The surface this nanobody covers on its target, dGTP triphosphohydrolase inhibitor, consists of a strand and a neighbouring helix, with hydrophobic side chains set among charged ones.

Target sequence: MGRLYSGNLAAYKDAIKRLREDHSVDVVVETYRREDYAQRRWVAGETLRVVLRNGVELTSKRFEQSDEDVRCNAQTEWLRKVHSDLKHWK

Starting nanobody: EVQLQASGGGLVQAGGSLRLSCAASGRTSSIYAMAWFRQAPGKEREFVTAIRWSDGSTSYTDSVKGRFTISRDNAKNTVYLEMNSLKPEDTAVYYCATFLNPSSGILQLEATYDYWGQGTQVTVSS

This is the structural model for those sequences.
């Protein structure tokens, strides 16, 4: 089991906090599995869904990096991009 | 695992027209929507238009509505952007983009799109 470095987890939580505060959205994390026929195995992943308070989804993305630290950083980068995109959306 | 090739840009006088193309290859059977974004020098990339694969519905940013038309060729996994009544303000690199997951998400957000073409330059002279 990989361990997240505390700085990466803090950045992730901050990215979620900024979305909630600046754009009044929630972030929902959902796990899933799928078959990878090329590698003949099941792949575990997480879907991050950015939603309005009424549940309407604005956007989502799947993250399948097996290393927890790599996945956390990718998720943080994406959440920051969503934050930036929402600055220009009514 | 989708590759996008944008083409059709060029230099045109104000009031003129251009037709851009974006051809998709790879895992094209899973395409959910395709969009055009543009980036003018010194500006952030902005949404221009999108077409949803399931029902062909389209959306446009306000500044291009009535002047630009997005369409698709069902047989070729290609979308087109027909640009009419071009203005100097339309000068930008135009990027096509797509994503493969079924989603009810907002097609206007850059973060929605997983795969991007390299872009094609459109220059509109006054």

Numbering runs sequentially along each chain, without an antibody scheme. The binder's third hypervariable loop, CDR3, lies against the target's strand around L58 to K61, its helix from W78 to H88, and W89 just beyond. All mutations fall in CDR3. Every structure and change in binding described here is computed, not measured. Each variant is built on and compared with the current lead, initially the starting nanobody.

## Variant 1

Binder E110 forms a salt bridge with target K81 and a backbone hydrogen bond to the like-charged D85. What happens when E110D shortens it?

Result: Predicted binding is sharply reduced, with no reliable pose. Aspartate may be too short to reach K81 comfortably.

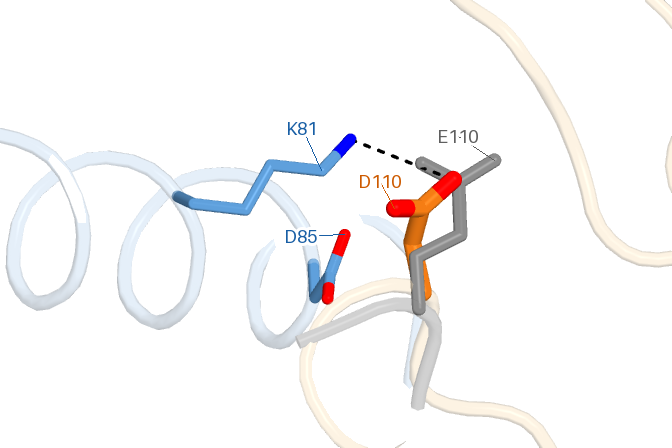
E110D, with the old side chain gray, the new one orange, and target K81 and D85 blue. Each close-up shows one of several predicted models, with close polar atoms joined by dashes; the text follows the consensus of the predictions, so the two can differ.

## Variant 2

Binder N101 has no steady target contact, and Q108 only grazes target W89. How does N101D/Q108A fare?

Result: It scores far below the current lead and cannot be placed with confidence. The sparse original contacts do not explain why.

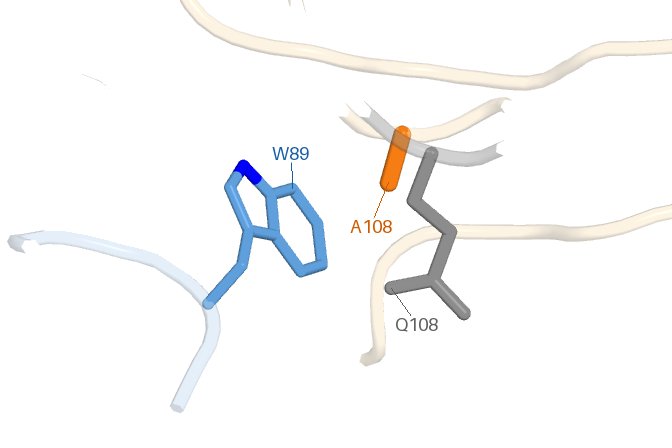
Q108A beside target W89.

## Variant 3

Binder G105 brushes target E57, L58 and T59. A111 rests against target W78, K81 and V82, its backbone hydrogen-bonded to W78 and D85. What does G105K/A111N do?

Result: The modelled interface deteriorates badly, leaving the pose uncertain. Either larger side chain could cause crowding.

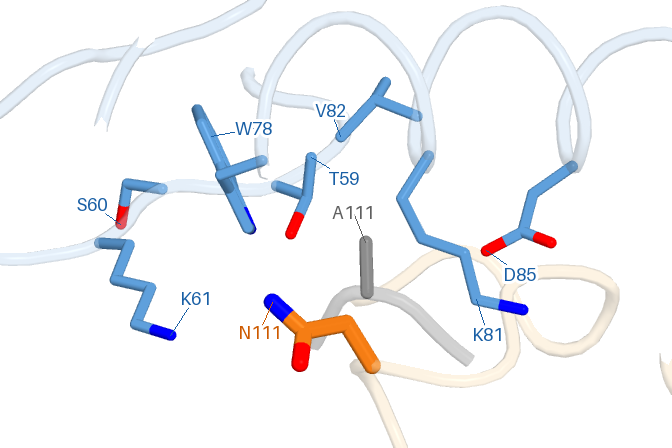
A111N with target residues including W78, K81, V82 and D85.

## Variant 4

A111G/D114G removes both the binder methyl group facing the helix and the carboxylate paired with target K61. What follows?

Result: The variant is far inferior by the score and has no dependable pose. Lost packing, lost charge pairing and a floppier loop could all contribute.

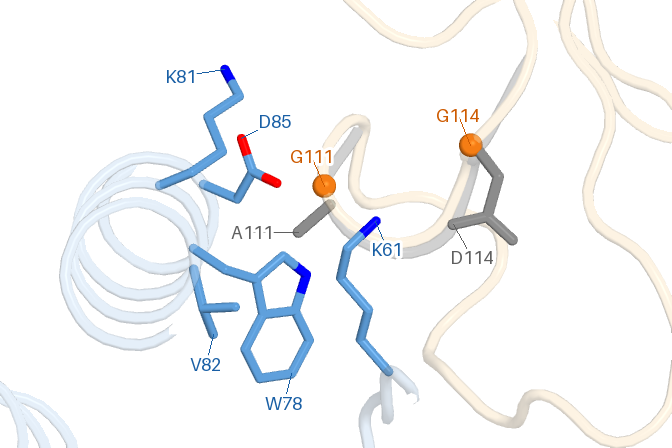
A111G/D114G laid onto the earlier pose, near target K61, W78, K81 and V82.

## Variant 5

What if Q108V/A111V puts branched side chains where the binder skims target W89 and nestles against the helix?

Result: Predicted binding falls steeply, and no clear pose emerges. Valine may be too bulky at binder position 111, though its effect is not isolated.

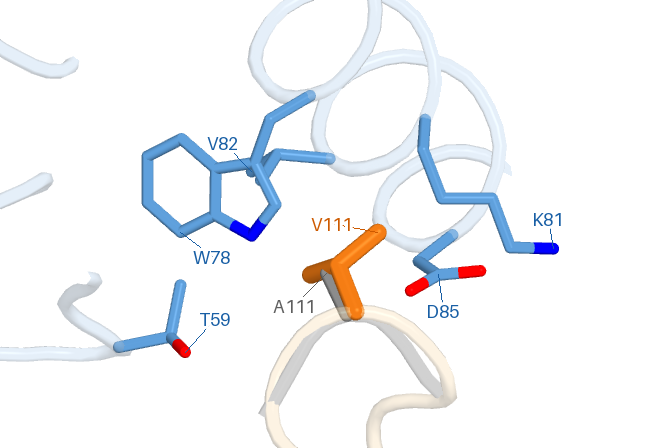
A111V laid onto the earlier pose, near target W78, K81, V82 and D85.

## Variant 6

How does N101D behave alone, adding charge at a binder position with no regular partner?

Result: It scores far below the current lead, without a trustworthy pose. This mutation could thus account for variant 2, although the contacts offer no reason.

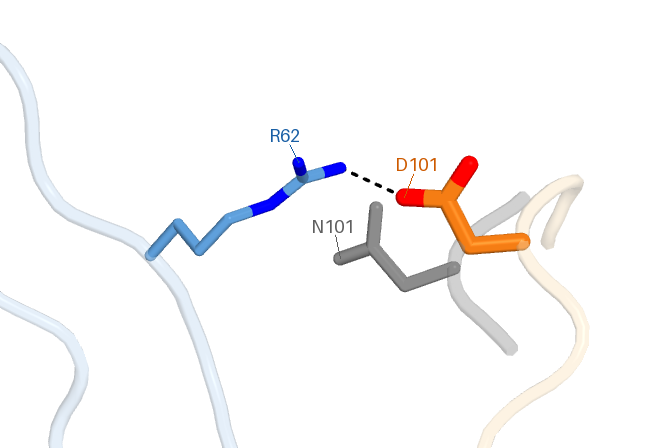
N101D with target R62.

## Variant 7

Binder I106 lies against target L58 and W89 and shares a backbone hydrogen bond with L58. What does an aromatic ring, I106F, bring?

Result: Predicted binding is reduced. F106 keeps those contacts and reaches target V56, while binder S104 gains a hydrogen bond to target E57. The decline is unexplained, and it shows that extra contacts need not help.

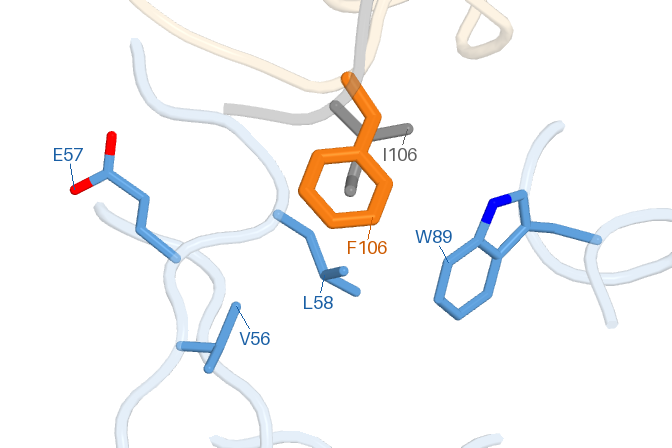
I106F among target V56, E57, L58 and W89.

## Variant 8

I106V/Q108F trims the binder side chain on target L58 and W89 and enlarges the one at the edge of W89. How does that trade work out?

Result: The modelled interface deteriorates. With the pose in doubt, neither mutation can be singled out.

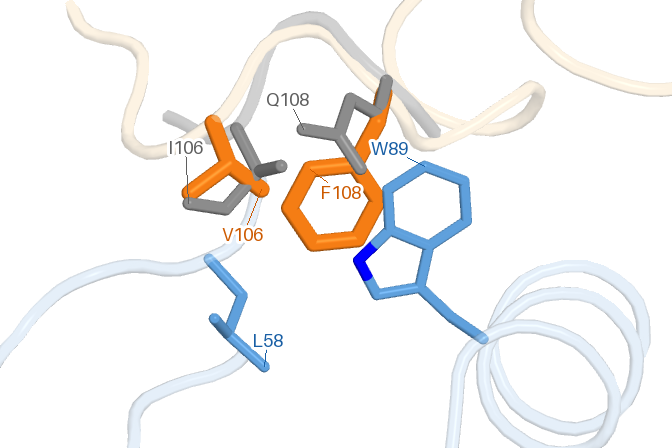
I106V/Q108F beside target L58 and W89.

## Variant 9

Binder L109 sits between strand and helix, touching target L58, T59, D85, L86 and W89. What comes of changing it along with the unengaged N101, in N101Y/L109Y?

Result: By the score this is much inferior, and its placement is unreliable. A hydroxyl may suit that largely hydrophobic patch poorly, but Y101 could equally be responsible.

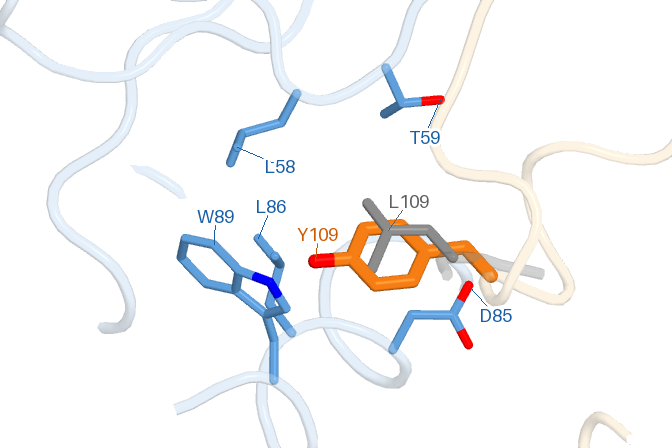
L109Y among target L58, T59, D85, L86 and W89.

## Variant 10

G105I/E110V makes two binder positions hydrophobic, one lightly touching the strand, the other paired with target K81. Which way does the prediction move?

Result: Predicted binding is reduced, with no settled pose. Valine cannot form the salt bridge, which is one plausible cost.

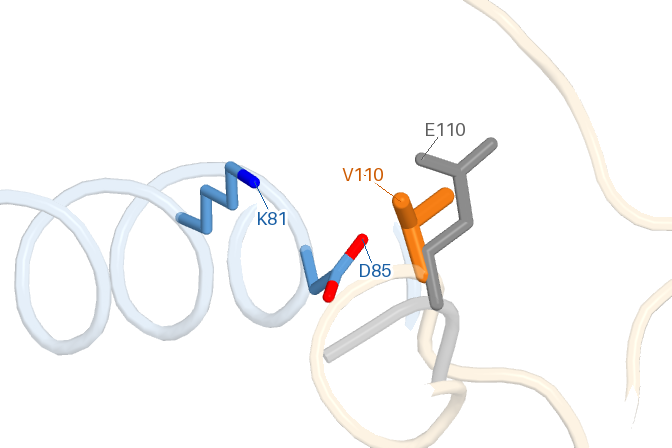
E110V with target K81 and D85.

## Variant 11

Suppose G105I/I106S moves the binder's isoleucine one place earlier, from its seat on target L58 and W89 to the glycine grazing the strand. What then?

Result: Predicted binding is essentially unchanged, and the starting nanobody remains the current lead. I105 contacts target V56 and L58, S106 still touches L58, and both hydrogen-bond to the L58 backbone. The new packing may offset the lost W89 contact.

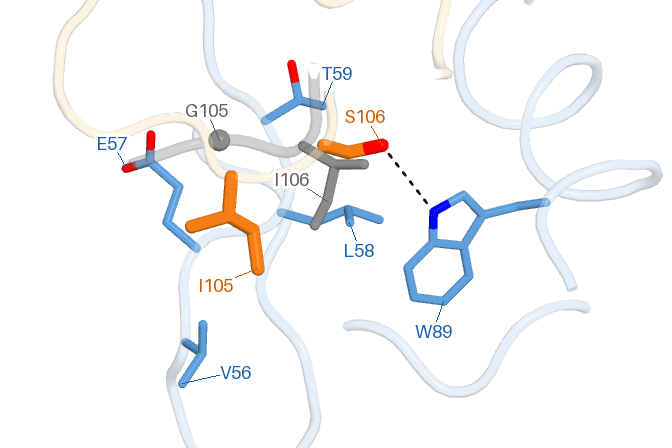
G105I/I106S near target V56, L58 and W89.

## Variant 12

What does L109F alone do where the binder's leucine meets target L58, T59, D85, L86 and W89?

Result: The modelled interface improves, making this the current lead. F109 touches the same residues except L58, and its ring probably fills the space more fully. Binder S104 gains hydrogen bonds to target E57 and S60, and E110 no longer presses its charge near target D85. Binder I106 and T112 lose their hydrogen bonds to the strand.

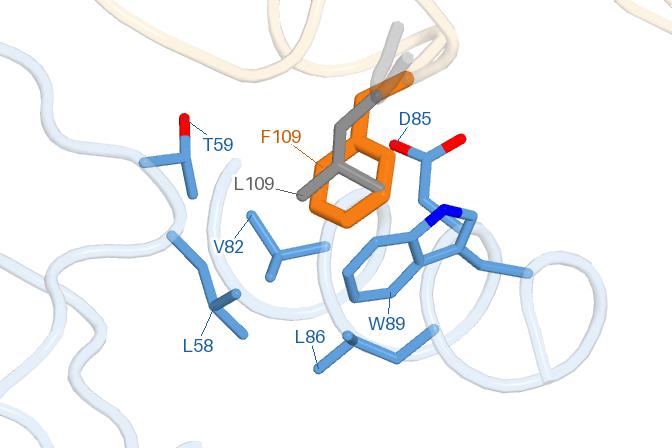
L109F with target residues including D85, L86 and W89.

## Variant 13

With F109 carried forward, binder P102 scarcely reaches target R62, while D114 pairs with target K61. What is the effect of P102D/D114E?

Result: It scores below the current lead. D102 forms a salt bridge with R62 and binder I106 regains its backbone bond, but E114 has no steady partner. Losing K61 may outweigh those gains.

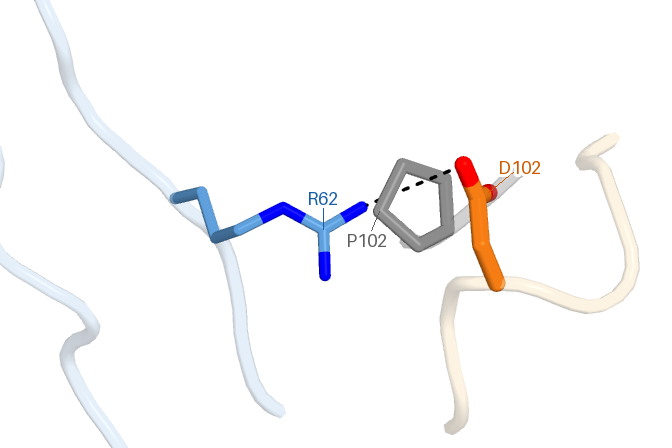
P102D beside target R62.

## Variant 14

Binder T112 now only brushes target T59. How does T112L/D114E fare, again lengthening the partner of target K61?

Result: Predicted binding is reduced. L112 hardly meets T59, and E114 again disengages. Binder I106 recovers its backbone bond, but S104 loses its bond to target S60 and E110 nears target D85 again. The two D114E variants suggest that aspartate's length matters as well as its charge.

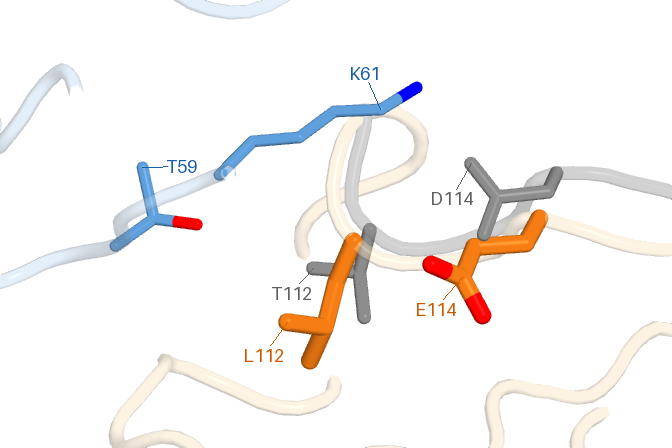
T112L/D114E with target T59 and K61.

## Variant 15

What if A111G alone removes the binder methyl group lying against target W78, K81 and V82?

Result: The modelled interface deteriorates severely. Glycine keeps the backbone hydrogen bonds to target W78 and D85 but loses the packing, so that small methyl appears to matter greatly.

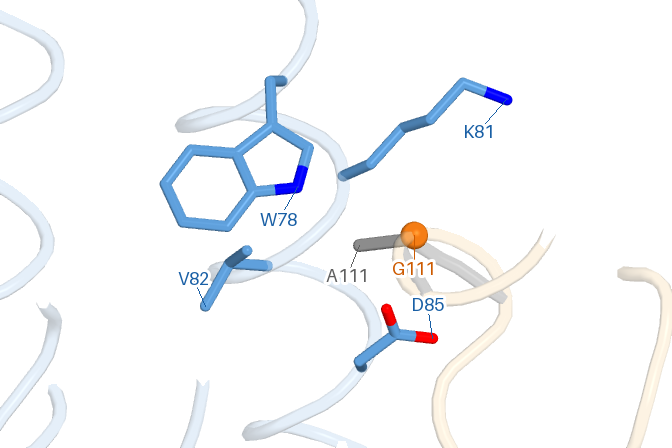
A111G beside target W78, K81, V82 and D85.

## Variant 16

P102R/I106P replaces the binder proline grazing target R62 and introduces another where isoleucine meets target L58 and W89. How does the interface respond?

Result: The variant is superior by the score and becomes the current lead. P106 keeps both contacts, and binder F109 now reaches L58. Binder R102 and S104 pair backbone to backbone with target R62 and S60 respectively, and N101 also bonds to R62, while S104 gives up its earlier hydrogen bonds. Together the mutations may shape the loop to follow the strand.

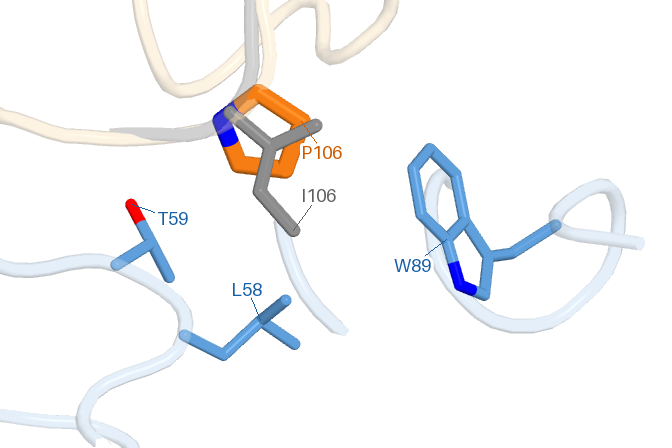
I106P with target L58, T59 and W89.

## Variant 17

In this current lead, binder G105 skims target L58 and T59, and F109 rests on L58, D85, L86 and W89. What does the more polar G105N/F109R do?

Result: Predicted binding is greatly reduced, with no convincing pose. Arginine's charge may be costly among hydrophobic residues despite nearby D85, though N105 may contribute.

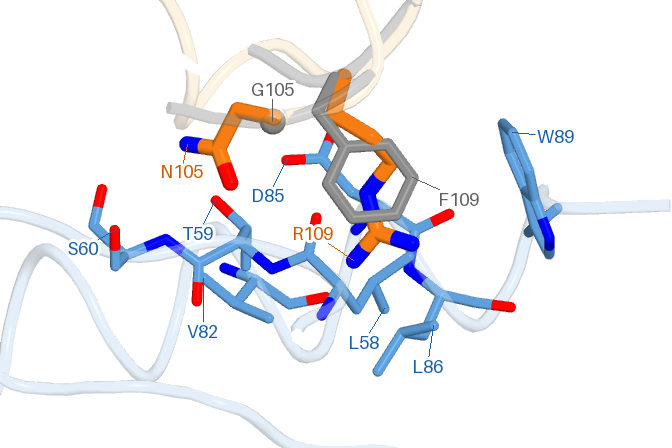
G105N/F109R laid onto the earlier pose, near target L58, D85, L86 and W89.

## Variant 18

With R102 and P106 in place, what happens when F109L returns the binder's original leucine to the patch around target L86 and W89?

Result: It scores far below the current lead, and the pose becomes uncertain. The reshaped loop seems to depend on the larger aromatic anchor.

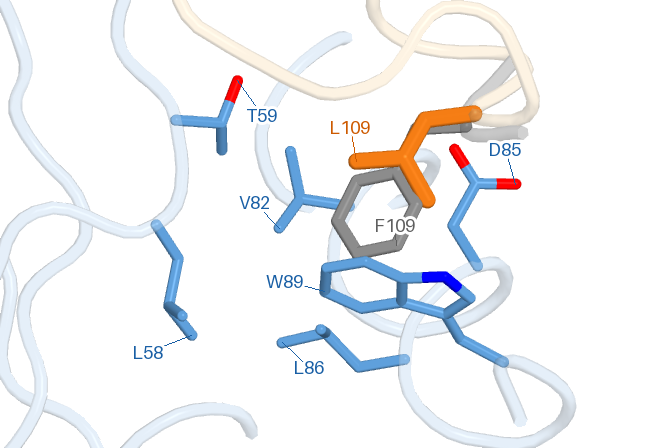
F109L with target residues including L58, D85, L86 and W89.

## Variant 19

Binder N101 now hydrogen-bonds to target R62, and S104 makes backbone hydrogen bonds with target T59 and S60. What does adding opposite charges through N101D/S104R do?

Result: Predicted binding is improved, and this becomes the current lead. The backbone bonds persist, D101 forms a salt bridge with R62, and binder R102 settles against R62 too. N101D did badly in variant 6, so the reshaped loop may now position it usefully, or R104 may balance its charge. The two mutations' contributions cannot be separated.

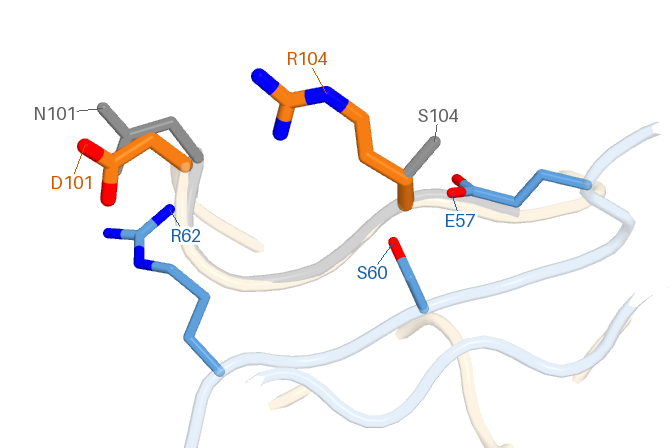
N101D/S104R with target E57, S60 and R62.

## What this target wants

The best design overall is variant 19, which carries N101D/P102R/S104R/I106P/L109F and scores far above the start, with a confidently predicted interface.

Final sequence: EVQLQASGGGLVQAGGSLRLSCAASGRTSSIYAMAWFRQAPGKEREFVTAIRWSDGSTSYTDSVKGRFTISRDNAKNTVYLEMNSLKPEDTAVYYCATFLDRSRGPLQFEATYDYWGQGTQVTVSS

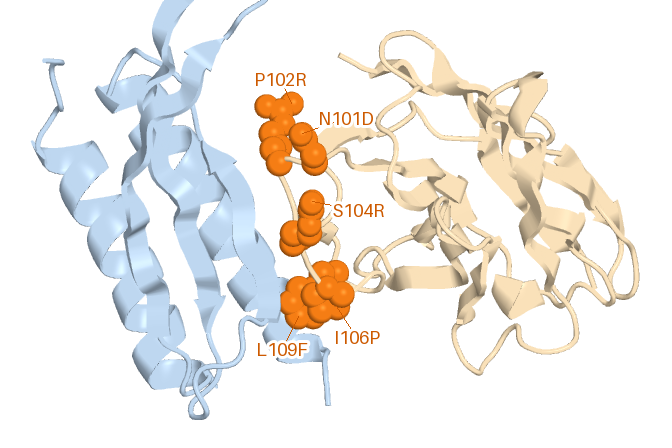
The final complex, with the target pale blue, the binder pale orange and side chains that differ from the start as orange spheres.

On the helix side, the predictions favor phenylalanine at binder position 109, against target L58, D85, L86 and W89, and alanine at 111, against W78, K81 and V82. They also favor keeping binder E110, whose backbone bonds to target D85. The binder's framework E44 bonds to target H88, but its importance is untested.

Along the strand, they favor backbone pairing from binder R102 and R104 to target R62 and S60, with P106 on target L58. Aspartates at binder positions 101 and 114 meet target R62 and K61. The strand-side gains come from paired mutations, so they are best treated as combinations.

The predictions argue against shortening binder E110, reducing A111 to glycine, returning F109 to leucine, or adding D101 alone to the starting loop. Less directly, since these changes come only in pairs, they disfavor larger residues at 111, tyrosine or arginine at 109, and glutamate at 114.